# Side-chain swaps in a nanobody against NAS-13

The target was the peptidase M12A domain of the zinc metalloproteinase NAS-13 from Caenorhabditis elegans.

Target sequence: NAVRQTYLKWEQARIPYTISSQYSSYSRSKIAEAIEEYRKKTCIDFSPKSAGDLDYIHIVPDDGCYSLVGRIGGKQPVSLGDGCIQKGIIIHELMHAVGFFHEQSRADRDEYVKINWSNVEAGLQDQFDKYSLNMIDHLGTKYDYGSVMHYAPTAFSKNGKPTIEPIEKNVEIGQRAGFSENDIYKINMLYNCP

Starting nanobody (VHH): QLQLVESGGGLVQPGGSLRLSCEASGFTSGIIYTGWYRQAPGKQRELVAFIFSSGDKRYADSVKGRFTISRDNAKNTVYLQMNSLRPEDTAIYYCAALILRRRRQKEYWGKGTPVTVSS

Predicted complex (target, then binder):
């Protein structure tokens, strides 16, 4: 579920960043904790933007948690607003910026999850679109229910009931504790980490 | 919703030139980039060039120095000037745009315009 095109990857696995001055010291420390997980487990180098860096992420307390996928060029937002200052959620949004779409956007997702369309908020069906293998790379990995990039059961639910359910019994989806083993493997494969 | 219409494809001799156009209509606010992909028979679709909303441009290595992407904002049109064409440039060329809408990235695609480079 990674970007397939090399121009969407960050050069030398380095992601320049800036952080909004609006964040509290607590929020900045949680962001630092998430960045440290990337340093410890991958070769992804989040480091402060210098004057010569034209492409970079700007971490901002906008409305909600979101990020663009991969390096799109210029300043690009990573929003960590109210409710987003948790290590696993920050890891999730930063993993978008690294170059990963959601796990359930995989081309083979219908073999692994069922979408309950009747529970999806009207007008948001496209939030469950699959991506073709022209646009994403599965990096030779199986579908990972435990990925930090997987939707929670009630994502975009209009009534609080599950919109997405695993086909396999006794598995959980939507964890935000941190990287799965396959999350780490995929990042290291995408960037050819040593 | 966004619609993308390509034009300018055709038959051209090796060494010749073509200029492709991609006109955008409908919902065009929030475009992050517009670009060109191509797909030759039996091959995967590959990036050719794109232009960000900032004006930054990116090119595939195979076309650097020969192809130039540009944009006319007044016409909502992105151009691909293709010079020094080679038989291996033969493909269907697709315009694509990446849009941020409702805080989600979504790709839109045109139907394609064929380019044939042969003597």
């Amino acid at each position: 579920n990674a970007v397939r095109q090399t121009y969407l990857k960050w050069e030398q696995a380095r992601i320049p960043y800036t952080i909004s001055s609006q964040y509290s010291s607590y929020s900045r420390s949680k962001i630092a904790e998430a960045i440290e997980e990337y340093r410890k487990k991958t070769c992804i180098d989040f480091s402060p933007k210098s004057a010569g860096d034209l492409d970079y992420i700007h971490i901002v307390p906008d409305d909600g948690c979101y990020s663009l996928v991969g390096r799109i060029g210029g300043k690009q937002p990573v929003s960590l607003g109210d409710g987003c200052i948790q290590k696993g959620i920050i890891i999730h949004e930063l993993m978008h910026a690294v170059g990963f779409f959601h796990e359930q956007s995989r081309a083979d997702r219908d073999e692994y999850v069922k979408i309950n369309w009747s529970n999806v908020e009207a007008g948001l069906q496209d939030q469950f679109d699959k991506y073709s293998l022209n646009m994403i790379d599965h990096l030779g990995t199986k579908y990972d229910y435990g990925s930090v990039m997987h939707y929670a059961p009630t994502a975009f639910s209009k009534n609080g009931k599950p919109t997405i359910e695993p086909i396999e019994k006794n598995v959980e989806i939507g964890q935000r504790a941190g990287f799965s083993e396959n999350d780490i493997y995929k990042i290291n494969m995408l960037y050819n980490c040593p | 919703q966004l619609q993308l219409v390509e034009s300018g494809g055709g038959l051209v001799q090796p060494g010749g030139s073509l200029r492709l156009s991609c006109e955008a209509s409908g919902f065009t606010s929030g475009i992050i980039y517009t670009g060109w992909y191509r797909q030759a028979p039996g091959k995967q679709r590959e990036l050719v060039a794109f232009i960000f909303s900032s004006g930054d441009k990116r090119y595939a290595d195979s076309v650097k120095g020969r192809f130039t992407i540009s944009r006319d904002n007044a016409k909502n049109t992105v151009y691909l000037q293709m010079n020094s064409l080679r038989p291996e440039d033969t493909a269907i060329y697709y315009c694509a745009a990446l849009i941020l809408r409702r805080r989600r990235q979504k790709e839109y695609w045109g139907k394609g315009t064929p380019v044939t480079v042969s003597s």

The site centred on a short target strand, Cys65 to Ser67, and the following loop carrying Leu68, Val69, Ile72 and Gly73. Around these lay Tyr7, Asp55, Asp63 and a stretch from Gly123 to Met135. Numbering runs sequentially along each chain and follows no antibody scheme.

All structures and binding effects here were computed, not measured. Each step modified the incumbent, the best design so far.

## Step 1: Tyr33→Arg

Introducing Tyr33→Arg raised predicted binding. The starting nanobody had no reliable placement, whereas this variant settled with Arg33, in CDR1, lying against target Ile72 and hydrogen-bonding to its backbone. Arginine's long reach and hydrogen-bond donors plausibly anchored it to this loop. The variant became the incumbent.

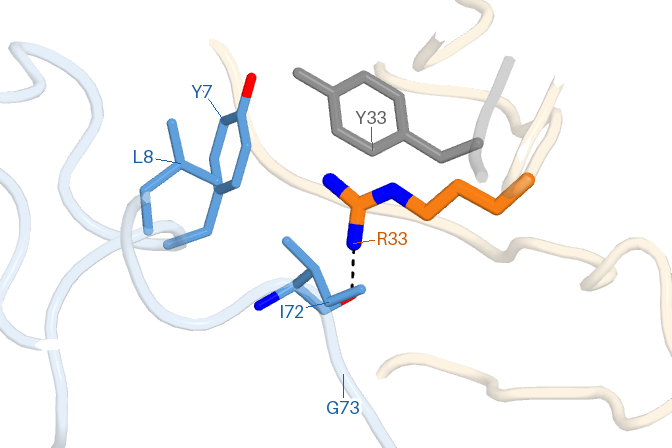
Tyr33→Arg near target Tyr7, Leu8, Ile72 and Gly73, with the old side chain gray, the new one orange and target residues blue. Only one of the repeated predictions is pictured each time, with dashes for its possible hydrogen bonds; the text counts only contacts that most of the models share.

## Step 2: Arg33→Leu/Phe52→Leu/Arg104→Val

The Arg33→Leu/Phe52→Leu/Arg104→Val variant was predicted to engage the target far less strongly than the incumbent. No dependable pose remained. Phe52 in CDR2 had rested on target Gly73, while Arg104 in CDR3 had hydrogen-bonded to target Ser105, Tyr131 and the backbones of Asp126 and Asp129. Neither arginine's replacement could make side-chain hydrogen bonds, but the individual costs were inseparable.

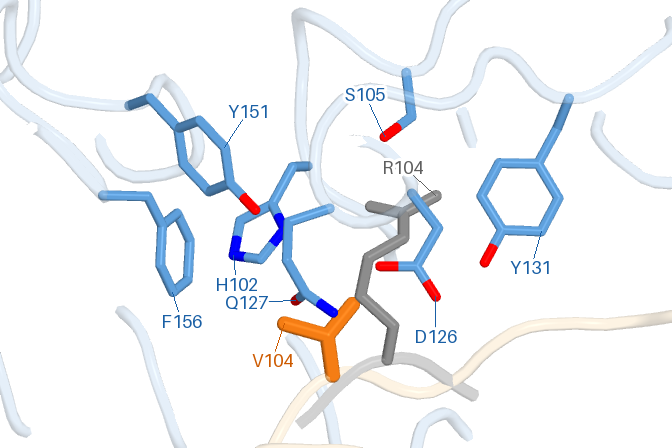
Arg104→Val among target Ser105, Asp126, Gln127 and Tyr131.

## Step 3: Arg33→Leu/Arg104→Ile/Lys106→Arg

Arg33→Leu/Arg104→Ile/Lys106→Arg impaired modelled binding. Lys106 in CDR3 had formed a salt bridge with target Asp129, and arginine preserved the necessary charge. The other swaps removed hydrogen-bond donors, a likelier source of trouble, although the variant's placement was too uncertain to check.

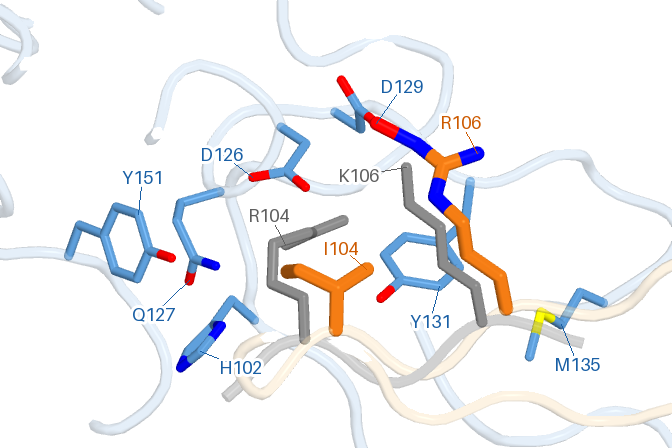
Arg104→Ile/Lys106→Arg beside target Asp126, Gln127, Asp129 and Tyr131.

## Step 4: Arg33→Met/Arg58→Tyr/Arg103→Leu

Consider Arg33→Met/Arg58→Tyr/Arg103→Leu. It hurt predicted binding badly. Arg58 in CDR2 had paired with target Asp55, and Arg103 in CDR3 had hydrogen-bonded to the backbone of target Asp63 while leaning on Tyr66. With Arg33 also gone, every CDR lost a polar attachment, perhaps explaining why no clear pose emerged.

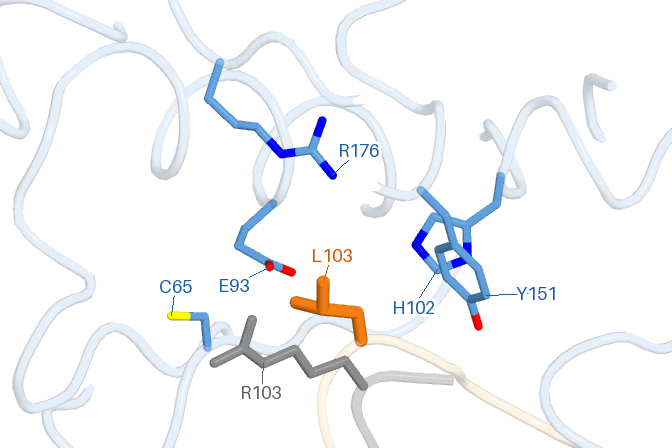
Arg103→Leu near target Cys65, Glu93 and His102, with the old binder laid onto the new pose.

## Step 5: Arg33→Val

The binder was modified through Arg33→Val alone, and its predicted affinity fell sharply. Valine's short hydrocarbon side chain could not replace the hydrogen bond to target Ile72, and the nanobody lost its defined placement. This swap isolated position 33, supporting the inference that its arginine was an anchor.

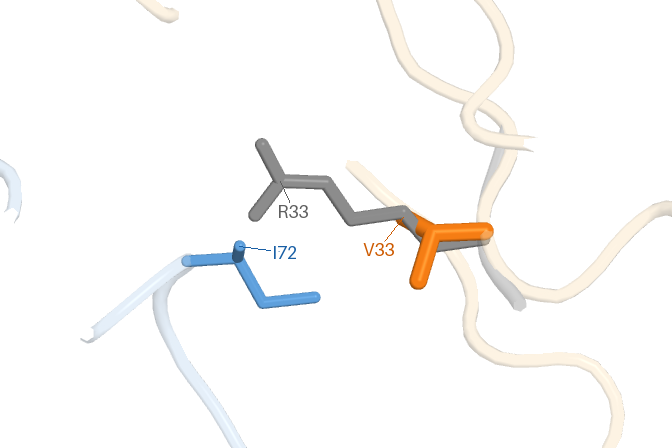
Arg33→Val beside target Ile72, with the old binder superimposed on the new pose.

## Step 6: Leu98→Thr

Leu98→Thr was expected to weaken binding. Leu98 in CDR3 had nestled against target Ile72, and with threonine the pose became uncertain. A smaller, more polar side chain probably covered that hydrophobic residue less well.

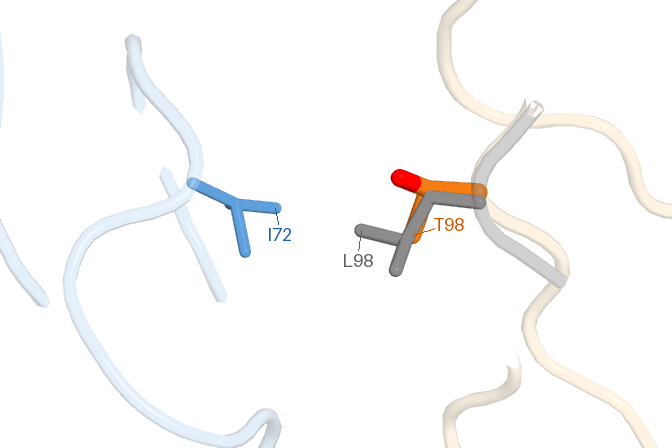
Leu98→Thr next to target Ile72.

## Step 7: Ser54→Gly/Lys57→Thr/Arg101→Tyr

Introducing Ser54→Gly/Lys57→Thr/Arg101→Tyr lowered computed binding. Neither CDR2 position touched the target steadily, before or after. In CDR3, Arg101 had grazed target Gln127, and tyrosine only brushed Asp126 and Gln127.

Elsewhere, the binder gained packing against target Tyr7, Leu8 and Met135, but lost packing against Gly73 and Tyr131 and a backbone hydrogen bond to Gln127. The cost may have been indirect, since the swapped residues' own contacts did not explain it.

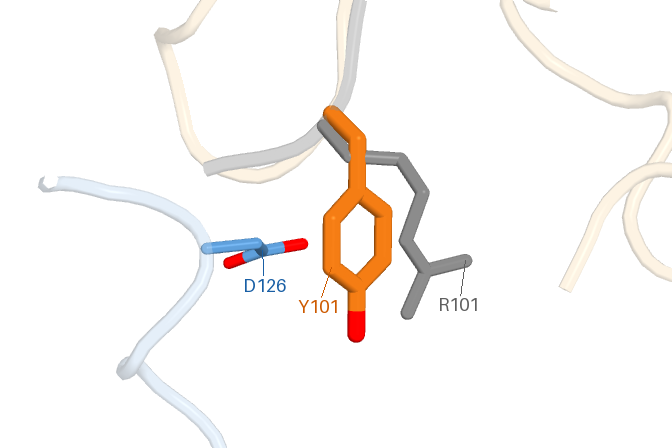
Arg101→Tyr near target Asp126.

## Step 8: Ile32→Tyr/Arg101→Ser/Gln105→Leu

The Ile32→Tyr/Arg101→Ser/Gln105→Leu variant engaged the target less strongly than the incumbent in the prediction. Its placement was unresolved. Ile32 in CDR1 had touched target Leu68, while Gln105 in CDR3 had lain against target Val69 and hydrogen-bonded to its backbone. Losing glutamine's amide or adding bulk at position 32 could each have contributed.

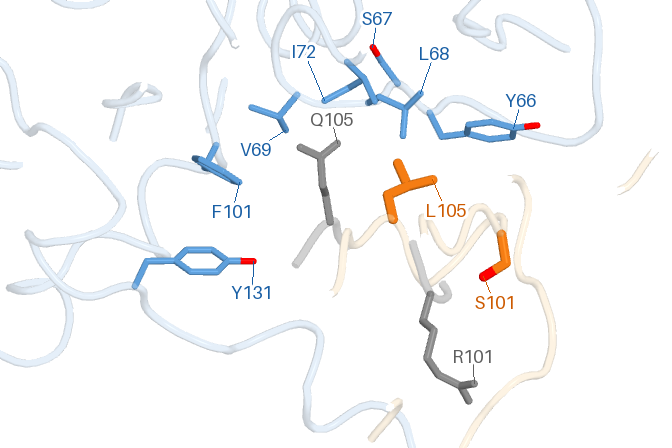
Gln105→Leu/Arg101→Ser with target Leu68, Val69 and Tyr131.

## Step 9: Arg33→Met/Arg58→Tyr/Arg104→Ser

Arg33→Met/Arg58→Tyr/Arg104→Ser severely impaired predicted binding. The arginines had held target Ile72, Asp55 and the region around Asp126, respectively. Their neutral replacements gave no trustworthy pose, plausibly because separate attachments were removed together.

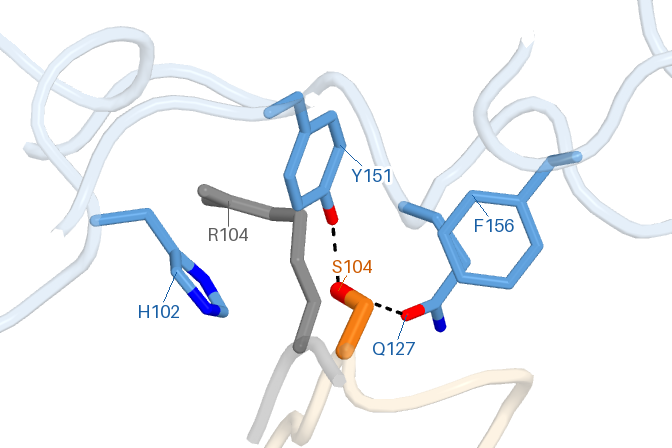
Arg104→Ser near target His102, Gln127, Tyr151 and Phe156, with the old binder overlaid on the new pose.

## Step 10: Arg33→His/Arg101→Trp/Gln105→Met

Take Arg33→His/Arg101→Trp/Gln105→Met next. It hurt modelled binding, and no settled pose was found. Arg101 had contributed little contact, but Arg33 and Gln105 had both bonded to the target backbone. Histidine lacks arginine's reach and methionine lacks glutamine's amide, so those bonds were probably hard to keep.

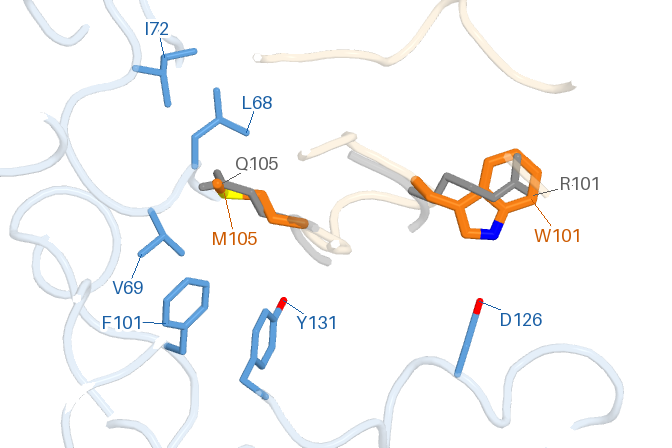
Gln105→Met/Arg101→Trp among target Val69, Asp126 and Tyr131.

## Step 11: Arg33→Met/Phe50→Met/Phe52→Ser

With Arg33→Met/Phe50→Met/Phe52→Ser, the binder's computed affinity fell. All three original residues had faced one target loop: Arg33 bonded to Ile72, Phe50 in CDR2 skimmed it, and Phe52 covered Gly73. The variant could not be placed reliably. Losing Arg33 might alone have sufficed, so this said little about the aromatic rings.

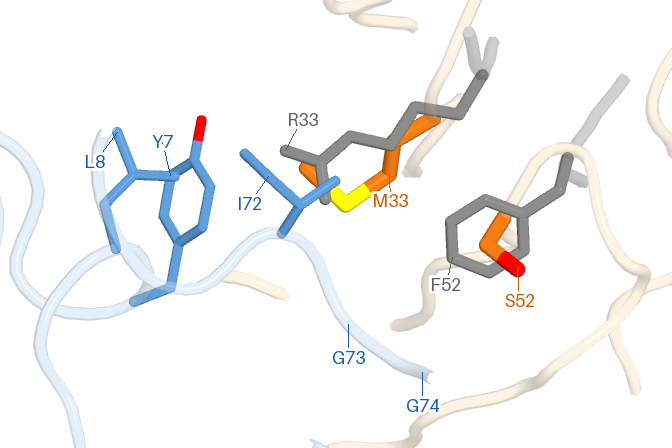
Arg33→Met/Phe52→Ser beside target Tyr7, Ile72 and Gly73.

## Step 12: Arg33→Leu/Phe52→Tyr/Gln105→Trp

Arg33→Leu/Phe52→Tyr/Gln105→Trp was expected to weaken binding. Tyrosine retained the ring that had met target Gly73, but the side chains bonding to target Ile72 and Val69 were both replaced. Tryptophan may also have been too bulky, though no firm pose was available to show this.

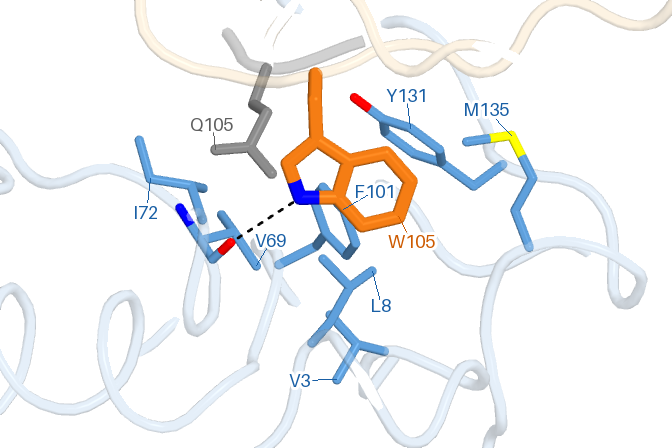
Gln105→Trp amid target Val69, Phe101, Tyr131 and Met135.

## Step 13: Leu100→Tyr/Gln105→Trp/Lys106→Phe

Introducing Leu100→Tyr/Gln105→Trp/Lys106→Phe lowered predicted binding greatly. The pose became unreliable even with Arg33 present. Leu100 had lain on target Leu68, while Gln105 and Lys106 had made polar links to target Val69 and Asp129. Trading those links for large rings in CDR3 was a plausible cause.

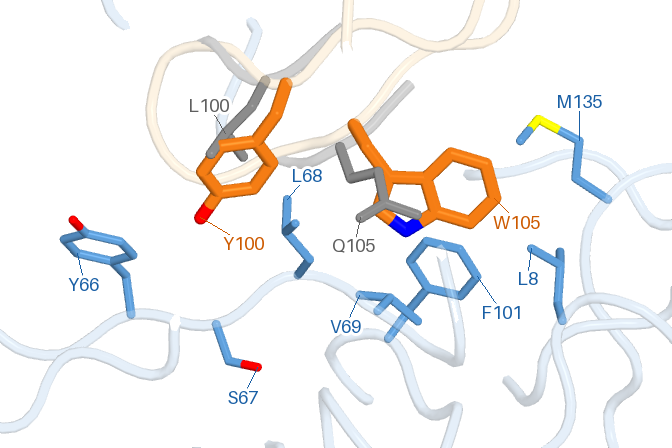
Gln105→Trp/Leu100→Tyr along target Tyr66, Ser67, Leu68 and Val69.

## Step 14: Phe52→Leu/Leu100→Tyr/Arg104→Ile

The Phe52→Leu/Leu100→Tyr/Arg104→Ile variant was predicted to engage the target far more strongly than the incumbent, and replaced it. Leu52 kept the contact with target Gly73, and Tyr100 spanned target Tyr66 as well as Leu68. Ile104 gave up arginine's hydrogen bonds and sat against target Asp126 and Gln127. Binder Phe50 and Arg58 also gained packing against target Gly73 and Leu54, respectively.

A better fit may have outweighed the lost bonds, though no single swap could be credited. Each had appeared earlier in a losing variant that also removed Arg33, or Gln105 and Lys106.

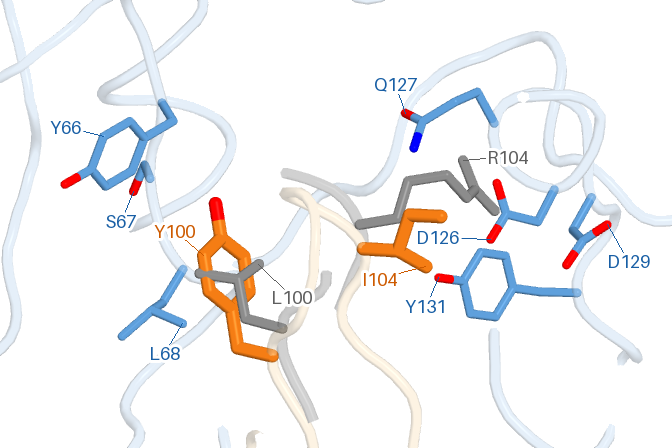
Arg104→Ile/Leu100→Tyr with target Tyr66, Leu68, Asp126 and Gln127.

## Step 15: Ile32→Leu/Tyr100→Asn/Arg103→Gly

Ile32→Leu/Tyr100→Asn/Arg103→Gly made little difference to predicted binding, so the incumbent stayed. Leu32 reached target Ile72 in addition to Leu68. Asn100 kept target Leu68 but lost Tyr66, and Gly103 made no lasting contact. New packing, including binder Lys106 against target Tyr131 and Met135, may have offset the losses. Neither Tyr100 nor Arg103 appeared indispensable.

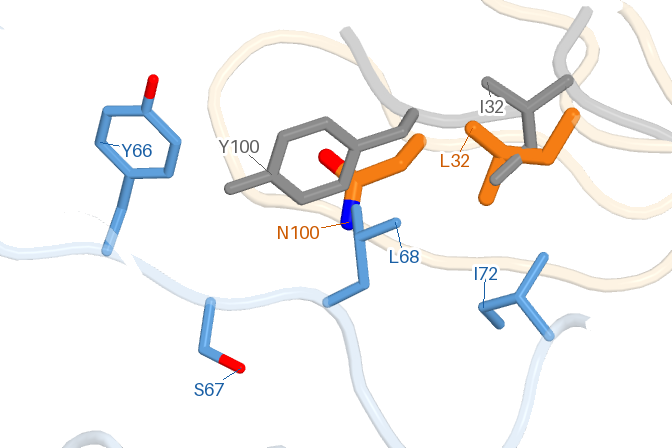
Ile32→Leu/Tyr100→Asn near target Tyr66, Leu68 and Ile72.

## Step 16: Arg58→Lys/Arg102→Lys/Ile104→Gln

Now consider Arg58→Lys/Arg102→Lys/Ile104→Gln. It hurt computed binding. Lys58 kept the salt bridge to target Asp55, but lost contact with Leu54 and came near the positive target Arg71. Lys102 in CDR3 reproduced arginine's bonds to target Gly123, Asp126 and Gln127. Gln104 exchanged packing against target Asp126 for a hydrogen bond to its backbone. Charge repulsion and reduced packing were both possible causes.

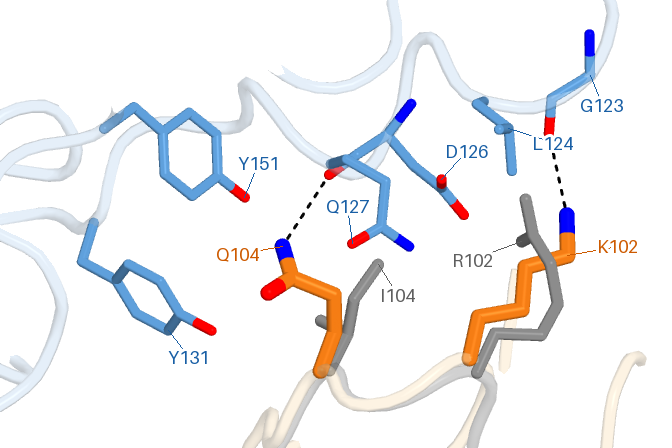
Arg102→Lys/Ile104→Gln beside target Gly123, Asp126 and Gln127.

## Step 17: Ile32→Leu/Ser53→Asn/Lys106→Arg

The binder was modified through Ile32→Leu/Ser53→Asn/Lys106→Arg, and its predicted affinity rose slightly. Leu32 again touched both target Leu68 and Ile72, while Arg106 kept the salt bridge to target Asp129 and added packing against it. Position 53 in CDR2 had no steady contact either way. Framework Leu47 took over from binder Tyr37 against target Tyr7, and Phe50 left target Gly73. The extra packing at positions 32 and 106 may explain the small gain, and all three swaps were kept.

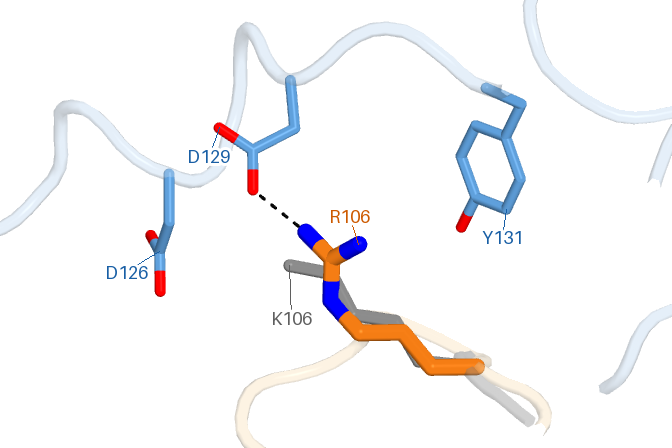
Lys106→Arg with target Asp126, Asp129 and Tyr131.

## The resulting design

The best design came from step 17 and carried Ile32→Leu/Tyr33→Arg/Phe52→Leu/Ser53→Asn/Leu100→Tyr/Arg104→Ile/Lys106→Arg. It was predicted to bind far better than the start, with a confidently modelled interface.

Final sequence: QLQLVESGGGLVQPGGSLRLSCEASGFTSGILRTGWYRQAPGKQRELVAFILNSGDKRYADSVKGRFTISRDNAKNTVYLQMNSLRPEDTAIYYCAALIYRRRIQREYWGKGTPVTVSS

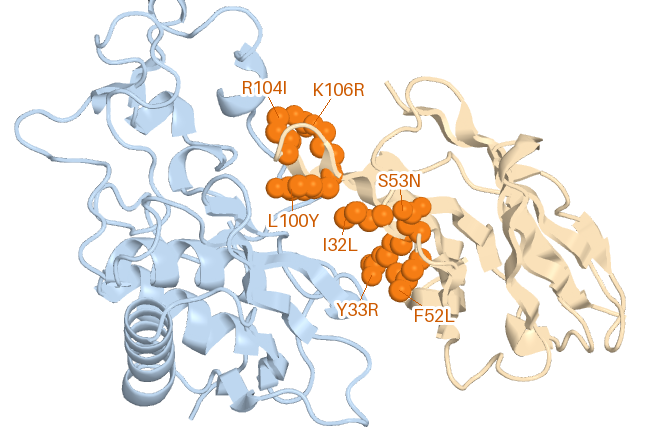
The final complex, with the target pale blue, the binder pale orange and side chains differing from the start as orange spheres.

## What this target wants from a binder

The predictions favored hydrogen bonds to the target's Val69 to Ile72 loop, surrounded by hydrophobic packing. Single swaps gave the firmest evidence, supporting binder Arg33 against the backbone of target Ile72 and binder Leu98 against the same residue. Combined swaps suggested keeping Gln105 at target Val69, with Leu32 and Tyr100 over target Leu68 and Leu52 over target Gly73.

Around that core, they favored positive side chains facing aspartates: binder Arg58, Arg102 and Arg106 met target Asp55, Asp126 and Asp129, respectively. Position 104 needed no charge and held isoleucine in the best designs.

The predictions argued against replacing Arg33 or putting a small polar residue at 98. Variants that replaced Gln105, Arg58 or Arg101 also always fared worse, though those swaps were only tried alongside others.